Biochemist: An exposed leucine sits in a loop of our target, a bacterial phosphoesterase, and the starting nanobody gathers several side chains around it.

The target sequence is: MHILVVSDSHGNTSNLKEAMLRHPEITRVLHCGDGEADIVALSAAYPSVRFDAVRGNCDLGALFPLRRLLRIAGRRIFMTHGHSYGTKYGVELLLERGRKDRADVVLFGHTHRRLIERQDGILLVNPGSIEGRFPARMATYVVLDLGDGVVTAEGYEL

The starting nanobody is: QVQLQESGGGLVQAGGSLRLSCAASGTIGRIPNAGWYRQAPGKEREFVATIESDGSTNYADSVKGRFTISRDNAKNTVYLQMNSLKPEDTAVYYCAVLAITREDLDNPYLYWGQGTQVTVSS

Computed backbone of the complex, before any changes:
């Protein structure tokens, strides 16, 4: 099972749509925050795609929660935007939360910097910004592979 | 499975009031978060108001002080009281809920209603 992971779209609905079109077999999108308006637009336009999102620091509404623990294909996926976890200073608070929740995957955003690394059996992923503005010079996203083996992630650029 | 039915839209003169209702039905366990969004012709769907399970609310600046979101958890119903309506409020109003169903207590899902038309004449 493959999942599209994006973050920080900041009104660039077109880039998020392009990432979806490049992976037409993927019917589940996880958005790590700062894109409520983009998810509202795309969920209305693509009812066959499931969108799961969290609230970022720039989001105006509170439709999405600040954090989520999802269970997908037998995996525990903790997702948050990261602004409440001091992610501009490091990832230790996120990893501490992931260990507490026994997460297989921890997803975050906020920094606009793509990150894929494994620590303590946790796959830690920031997809970067799908908007593509400074400091991230290119729009980026991630695809998770929740197959029968170890969960993996692959980075992509638009 | 969750279905949302909006009601209470219609035609009203500027300065008037309407009350929208959104009744959720199906296998609902609970609704942590809900909101109202609106879409005018040729525009994208935009945020109007949200309410969380603890009663916390957020409003778009354009409606703050005029609109009030509320909820009745026993009826799984969300309301939008719209006062001092302006022609700029003319749109299809959509209810959105983030709902936890009895079949999947771990994964809340985003559900949309079909929309109700609000038309404010000058």
């Amino acid at each position: 099972m493959h999942i599209l992971v994006v973050s920080d779209s900041h009104g660039n609905t077109s880039n998020l749509k392009e990432a979806m079109l490049r992976h037409p077999e993927i019917t589940r999108v996880l958005h790590c925050g700062d894109g409520e308006a983009d998810i509202v637009a795309l969920s209305a336009a693509y009812p066959s795609v499931r969108f799961d999102a969290v609230r970022g620091n720039c989001d105006l509404g509170a439709l999405f929660p600040l954090r989520r623990l999802l269970r997908i294909a037998g995996r525990r996926i903790f997702m948050t935007h990261g602004h409440s976890y001091g992610t501009k200073y490091g990832v230790e608070l996120l990893l501490e939360r992931g260990r507490k929740d026994r997460a297989d995957v921890v997803l975050f955003g906020h920094t606009h910097r793509r990150l894929i690394e494994r620590q303590d059996g946790i796959l830690l992923v920031n997809p970067g910004s799908i908007e593509g503005r400074f400091p991230a010079r290119m729009a980026t996203y991630v695809v998770l592979d929740l197959g029968d083996g170890v969960v993996t992630a692959e980075g992509y650029e638009l | 499975q969750v279905q949302l039915q909006e009601s209470g839209g219609g035609l009203v003169q500027a300065g008037g009031s309407l009350r929208l209702s959104c009744a959720a039905s199906g296998t609902i366990g609970r609704i942590p978060n809900a909101g109202w969004y609106r879409q005018a012709p040729g525009k994208e769907r935009e945020f109007v108001a949200t309410i969380e399970s603890d009663g916390s609310t957020n409003y778009a600046d354009s409606v703050k002080g005029r609109f009030t979101i509320s909820r009745d958890n026993a009826k799984n119903t969300v309301y939008l009281q719209m006062n001092s309506l302006k022609p700029e409020d003319t749109a299809v109003y959509y209810c959105a809920v983030l709902a936890i169903t009895r079949e999947d207590l771990d994964n809340p899902y985003l559900y949309w209603g079909q929309g109700t038309q609000v038309t404010v004449s000058s």

How do they fit together?

Structural biologist: All the structures and binding effects here come from a predictive model, with no laboratory measurement behind them. Numbering runs sequentially along each chain, without an antibody scheme. That leucine is the target's Leu63, surrounded by the binder's Asn33, Tyr37, Thr50, Ala96 and Leu110. The binder's framework covers a target helix at Val40, while CDR3 reaches the strands bearing target Arg50, Arg68 and Arg71.

Biochemist: What does Pro108Thr/Tyr109Ser/Leu110Tyr do in the binder's CDR3?

Structural biologist: It is predicted to be strongly deleterious. Thr108 keeps the backbone hydrogen bond to target Arg68 and adds a side-chain bond. Ser109 trades packing against target Arg50 for a hydrogen bond. Tyr110 still meets target Phe64 but leaves Leu63, and binder Trp112 loses its bond to target Ser43. Tyrosine may be too bulky there, although the mutations aren't separated.

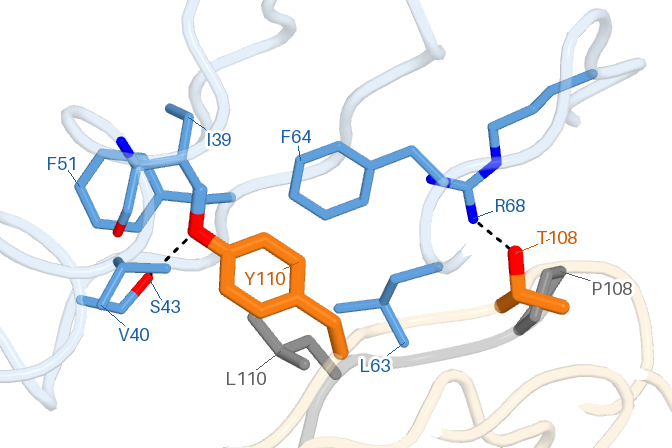
Leu110Tyr and Pro108Thr, with old side chains gray and new ones orange, near target Ser43, Leu63, Phe64 and Arg68 in blue. In every panel, a dashed line is a polar contact in that particular model; only those that persist from model to model count as bonds in the text.

Biochemist: And Pro108Leu alone?

Structural biologist: Computed binding goes up, so this becomes the working design. The backbone at 108 now hydrogen-bonds to target Arg50 as well as Arg68, and the leucine rests against target Pro65 and Arg68. Binder Leu98 also gains contact with target Phe64. Unlike proline, leucine has a backbone NH to donate, which may help along with the added packing.

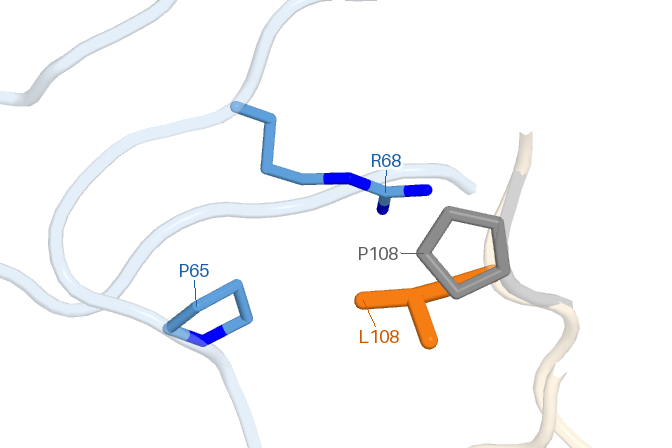
Pro108Leu beside target Pro65 and Arg68.

Biochemist: What about Glu52Leu/Asp106Glu/Leu110His, across CDR2 and CDR3?

Structural biologist: The calculation heavily disfavors it. No reliable binding arrangement emerges, so I can only describe what is at risk. In the working design, Glu52 forms a salt bridge with target Arg55, Asp106 forms one with target Arg71, and Leu110 lies against target Phe64. Removing a charge partner and making a hydrophobic contact more polar could both cost something.

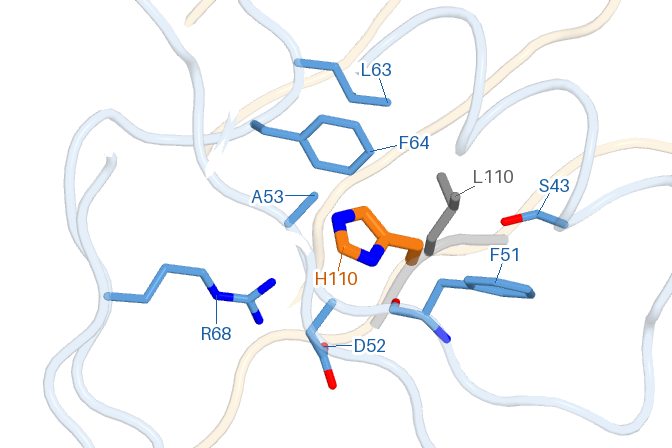
Leu110His among target Ser43, Phe51, Leu63 and Phe64.

Biochemist: How does Leu98Pro/Asp106Leu/Leu110Phe fare, all within CDR3?

Structural biologist: It is expected to reduce affinity sharply, and the model cannot place it with confidence. Both original leucines touch target Phe64. Proline might distort the loop and phenylalanine might crowd the patch, while leucine at 106 cannot pair with the charge of target Arg71.

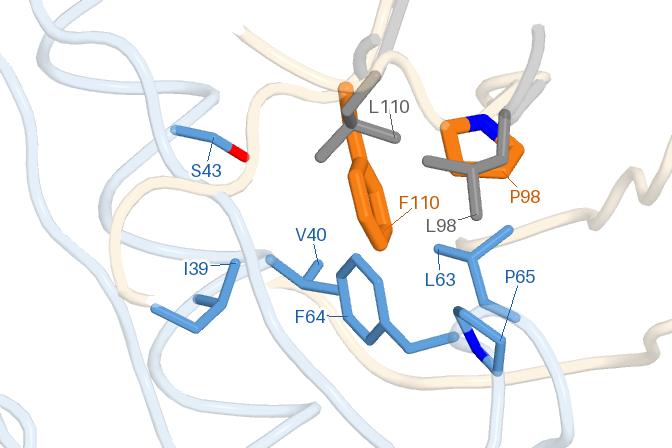
Leu110Phe and Leu98Pro, overlaid on the working design's pose, near target Leu63, Phe64 and Pro65.

Biochemist: What happens with Ala34Ser/Thr50Lys/Asp106Glu, a mutation in each CDR?

Structural biologist: Computed binding goes far down, again with no trustworthy complex. Ala34 only grazes target Leu63, but Thr50 nestles against target Ala62 and Leu63 and hydrogen-bonds to the Ala62 backbone. A long, charged lysine seems a poor match for that spot. Glu106 keeps its charge, though its extra length could alter the pairing with target Arg71.

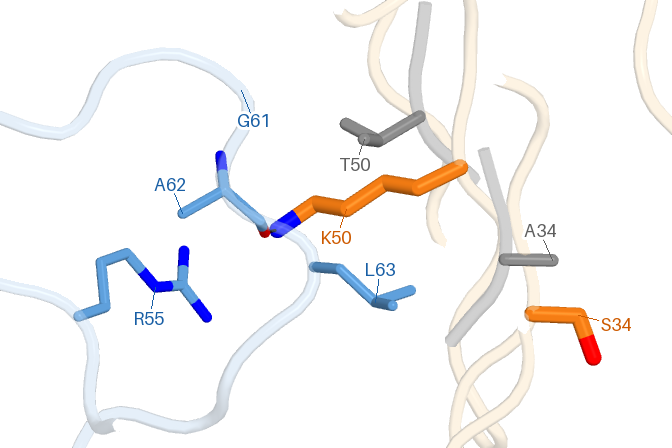
Thr50Lys and Ala34Ser near target Arg55, Gly61, Ala62 and Leu63.

Biochemist: And Pro32Asp, in CDR1?

Structural biologist: That is predicted to be beneficial, and it joins Leu108 in the working design. Neither proline nor aspartate makes a lasting contact with the target. Elsewhere, binder Leu98 gains packing against target Leu63, while binder Leu108 loses it against target Pro65. Those shifts don't clearly explain the gain; an indirect effect on loop shape is possible.

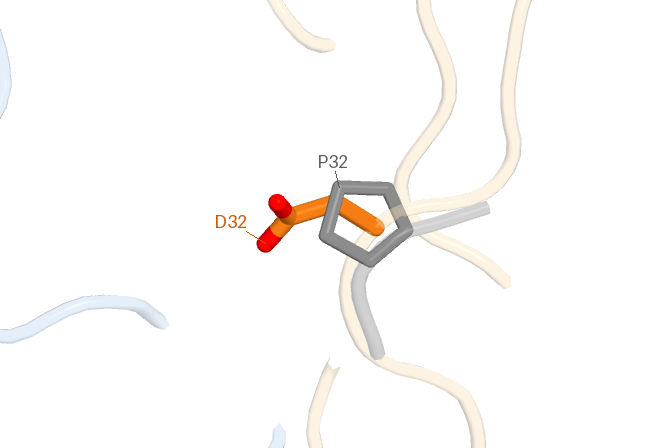
Pro32Asp, with no target residue close enough to be drawn.

Biochemist: What comes of Asn33Asp/Asp106Asn/Asn107Ser?

Structural biologist: It is predicted to be very harmful, and its placement is too uncertain to read new contacts. The working design's Asn33, in CDR1, hydrogen-bonds to the backbone of target Ala62 and Leu63. Aspartate lacks the amide donor and would bring a charge beside that leucine. In CDR3, Asp106 leans on target Arg71 and Asn107 bonds to that arginine's backbone, which a shorter serine might not reach.

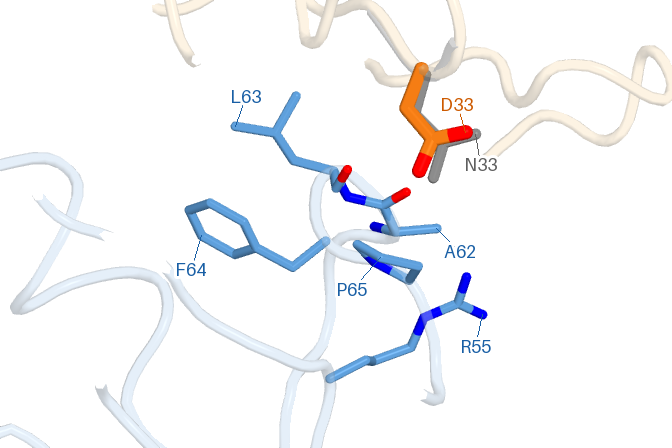
Asn33Asp, overlaid on the working design's pose, near target Arg55, Ala62, Leu63 and Phe64.

Biochemist: How about Ala34Val/Thr50Leu/Tyr109Gln?

Structural biologist: This variant is strongly disfavored by the calculation. Val34 loses the faint contact with target Leu63. Leu50 still touches target Ala62 and Leu63 but cannot make threonine's hydrogen bond. Gln109 both packs against and bonds to target Arg50, as tyrosine does in the working design. New contacts link binder Asn58, Asp104 and Asn107 to target Leu60, Arg50 and Leu70, respectively, yet apparently fail to compensate.

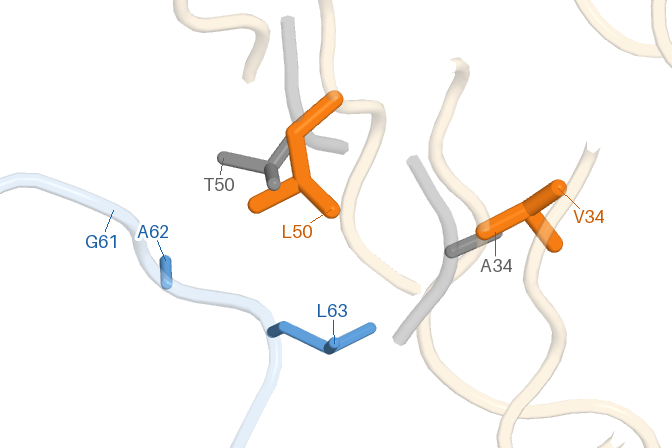
Thr50Leu and Ala34Val beside target Gly61, Ala62 and Leu63.

Biochemist: What does Thr50Ile do by itself?

Structural biologist: It is expected to reduce affinity. Isoleucine branches like threonine and preserves the packing with target Ala62 and Leu63, but the bond to the Ala62 backbone disappears. With nothing else mutated, this suggests that the hydroxyl matters, consistent with the lysine and leucine variants.

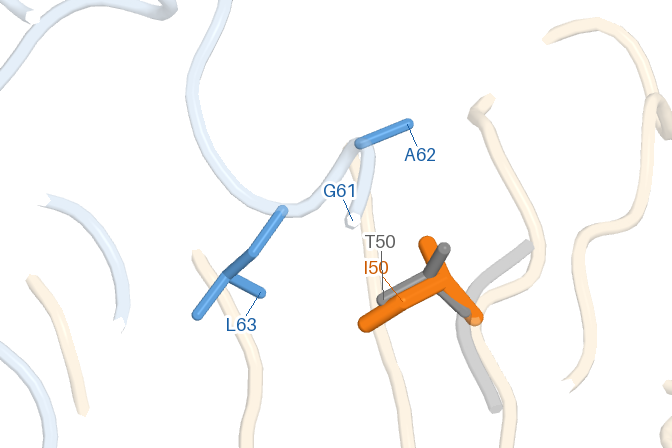
Thr50Ile next to target Gly61, Ala62 and Leu63.

Biochemist: What is the effect of Gly35Phe/Glu52Val/Leu108Ser?

Structural biologist: Computed binding drops steeply, and no dependable pose is found. Gly35 in CDR1 just skims target Leu63, so a phenyl ring might not fit. Valine cannot reproduce the salt bridge from binder Glu52 to target Arg55. Serine could keep the backbone bond to target Arg68, but its contribution is unresolved.

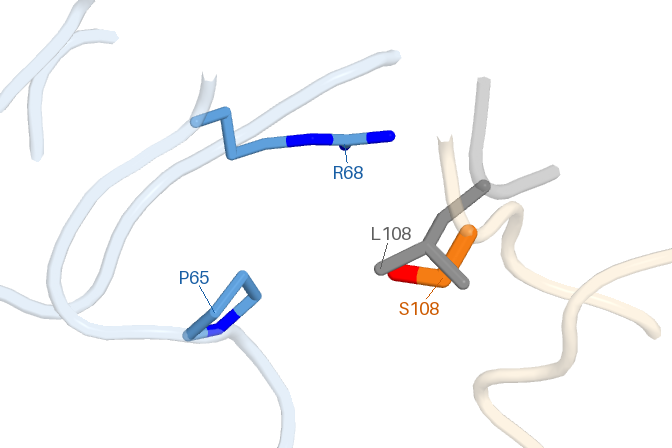
Leu108Ser near target Pro65 and Arg68.

Biochemist: And Gly29Arg/Asn58Thr/Tyr109Gln, spread over the three CDRs?

Structural biologist: The calculation favors it, and all three mutations enter the working design. Position 29 has no persistent target contact before or after. Thr58 brushes target Leu60 and Ala62, where asparagine brushes only Ala62. Gln109 retains tyrosine's interactions with target Arg50, while binder Asp104 gains a salt bridge to that arginine and binder Asn107 settles against target Leu70. Both gains also appear in the earlier Gln109 variant, so the slimmer side chain may let CDR3 adjust. Still, no single mutation can take the credit.

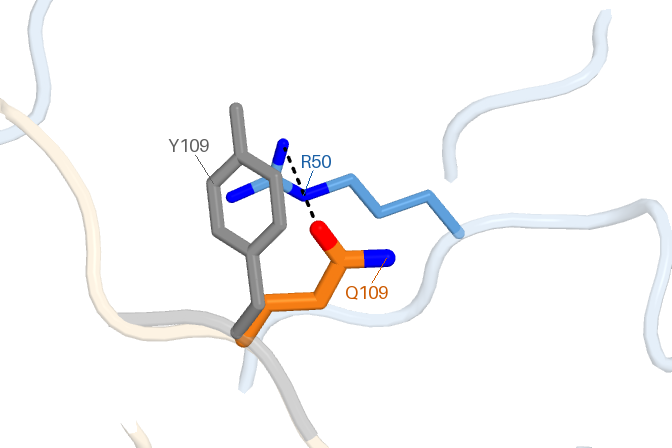
Tyr109Gln beside target Arg50.

Biochemist: What about Asn33Met?

Structural biologist: It is predicted to be harmful. Methionine still lies against target Leu63 but loses the hydrogen bonds to the backbone of target Ala62 and Leu63. Binder Leu98 also slips off that leucine. Hydrophobic contact alone seems unable to replace the amide.

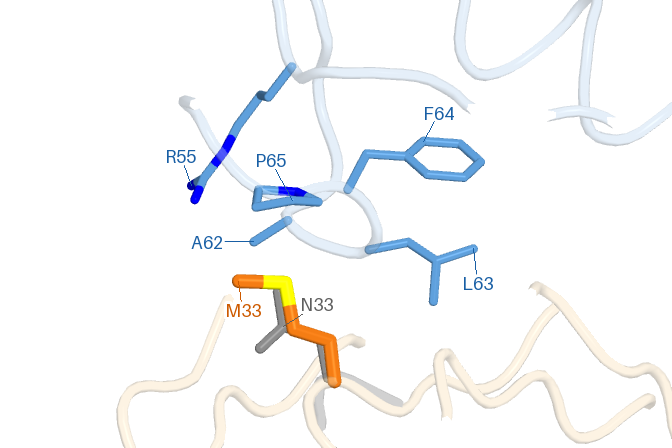
Asn33Met near target Ala62, Leu63 and Phe64.

Biochemist: How does Leu110Val fare?

Structural biologist: Computed binding goes down. Valine still reaches target Phe64, but binder Leu98 shifts from target Leu63 and Phe64 to Pro65, and binder Trp112 loses its bond to target Ser43. The shorter side chain may unsettle its neighbors.

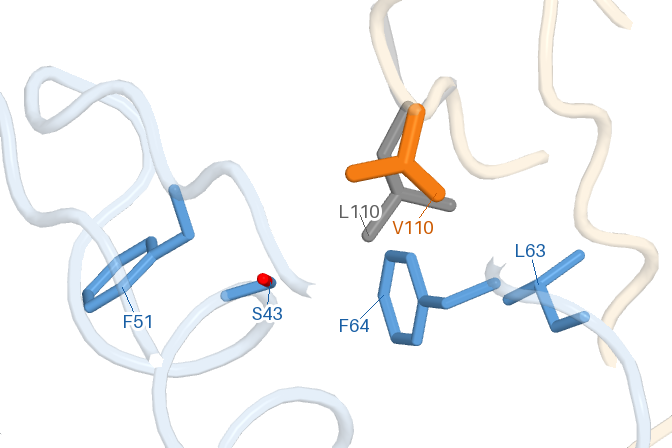
Leu110Val among target Ser43, Phe51, Leu63 and Phe64.

Biochemist: And Gln109Ser?

Structural biologist: That is predicted to be neutral, and the working design keeps glutamine. Serine preserves a hydrogen bond to target Arg50 while giving up the packing, which therefore appears to matter little.

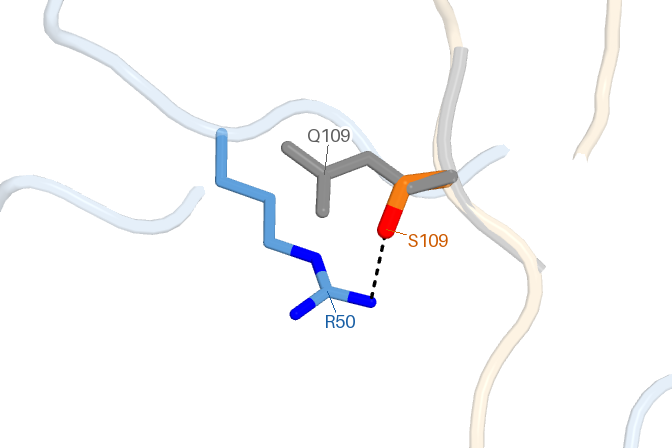
Gln109Ser beside target Arg50.

Biochemist: What does Ala34Asp/Asp104Trp/Gln109Glu do?

Structural biologist: It is expected to reduce affinity greatly. Asp34 puts a charge at the edge of hydrophobic target Leu63. Trp104 forfeits the salt bridge to target Arg50 and finds no stable contact, while Glu109 only grazes that arginine despite its complementary charge. Binder Asn107 also loses its bond to the backbone of target Arg71. Any of these could contribute.

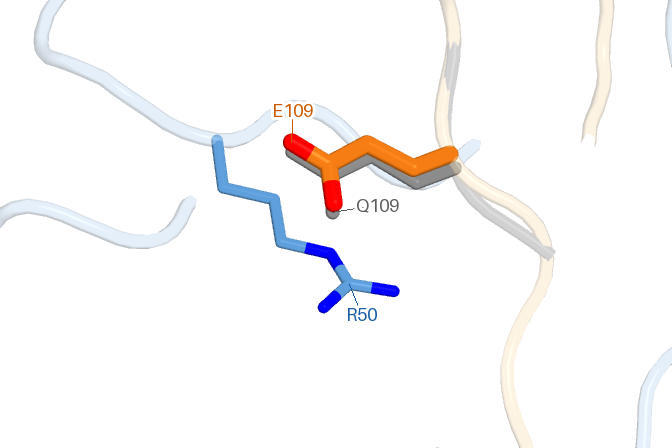
Gln109Glu beside target Arg50.

Biochemist: Which design comes out best overall?

Structural biologist: The one carrying Gly29Arg/Pro32Asp/Asn58Thr/Pro108Leu/Tyr109Gln. It is predicted to bind far better than the start, with a confidently modelled interface.

Its sequence is: QVQLQESGGGLVQAGGSLRLSCAASGTIRRIDNAGWYRQAPGKEREFVATIESDGSTTYADSVKGRFTISRDNAKNTVYLQMNSLKPEDTAVYYCAVLAITREDLDNLQLYWGQGTQVTVSS

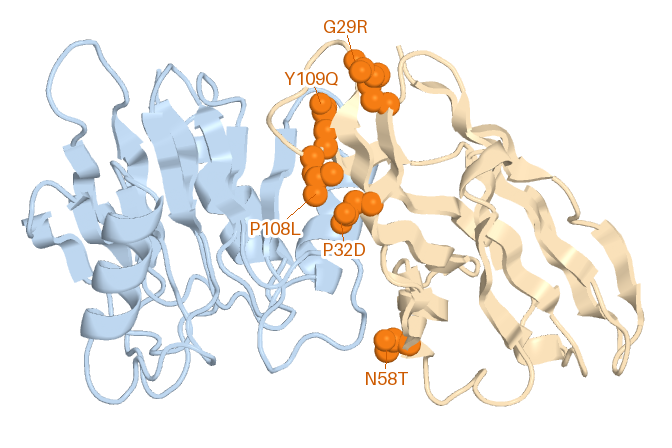
The final complex, with the target pale blue, the binder pale orange and the side chains that differ from the start as orange spheres.

Biochemist: So what does this target want from a binder?

Structural biologist: The predictions favor hydrophobic cover for the target's Leu63 and Phe64, combined with hydrogen bonds to that loop's backbone. Binder Leu98 and Leu110 supply cover, and the small polar Asn33 and Thr50 supply the bonds. Framework Tyr37, Arg45 and Trp112 hold the target helix, though none is varied here. In CDR3, the favored arrangement has leucine rather than proline at 108, Asp104 and a neutral hydrogen-bonding residue at 109 facing target Arg50, and Asp106 and Asn107 against target Arg71.

The calculation argues against hydrophobic replacements at binder positions 33 and 50, and against shortening Leu110. Aromatic rings at 110, new charges beside target Leu63 and removal of the binder's acidic contact residues also look unfavorable, but that evidence comes only from combined mutations.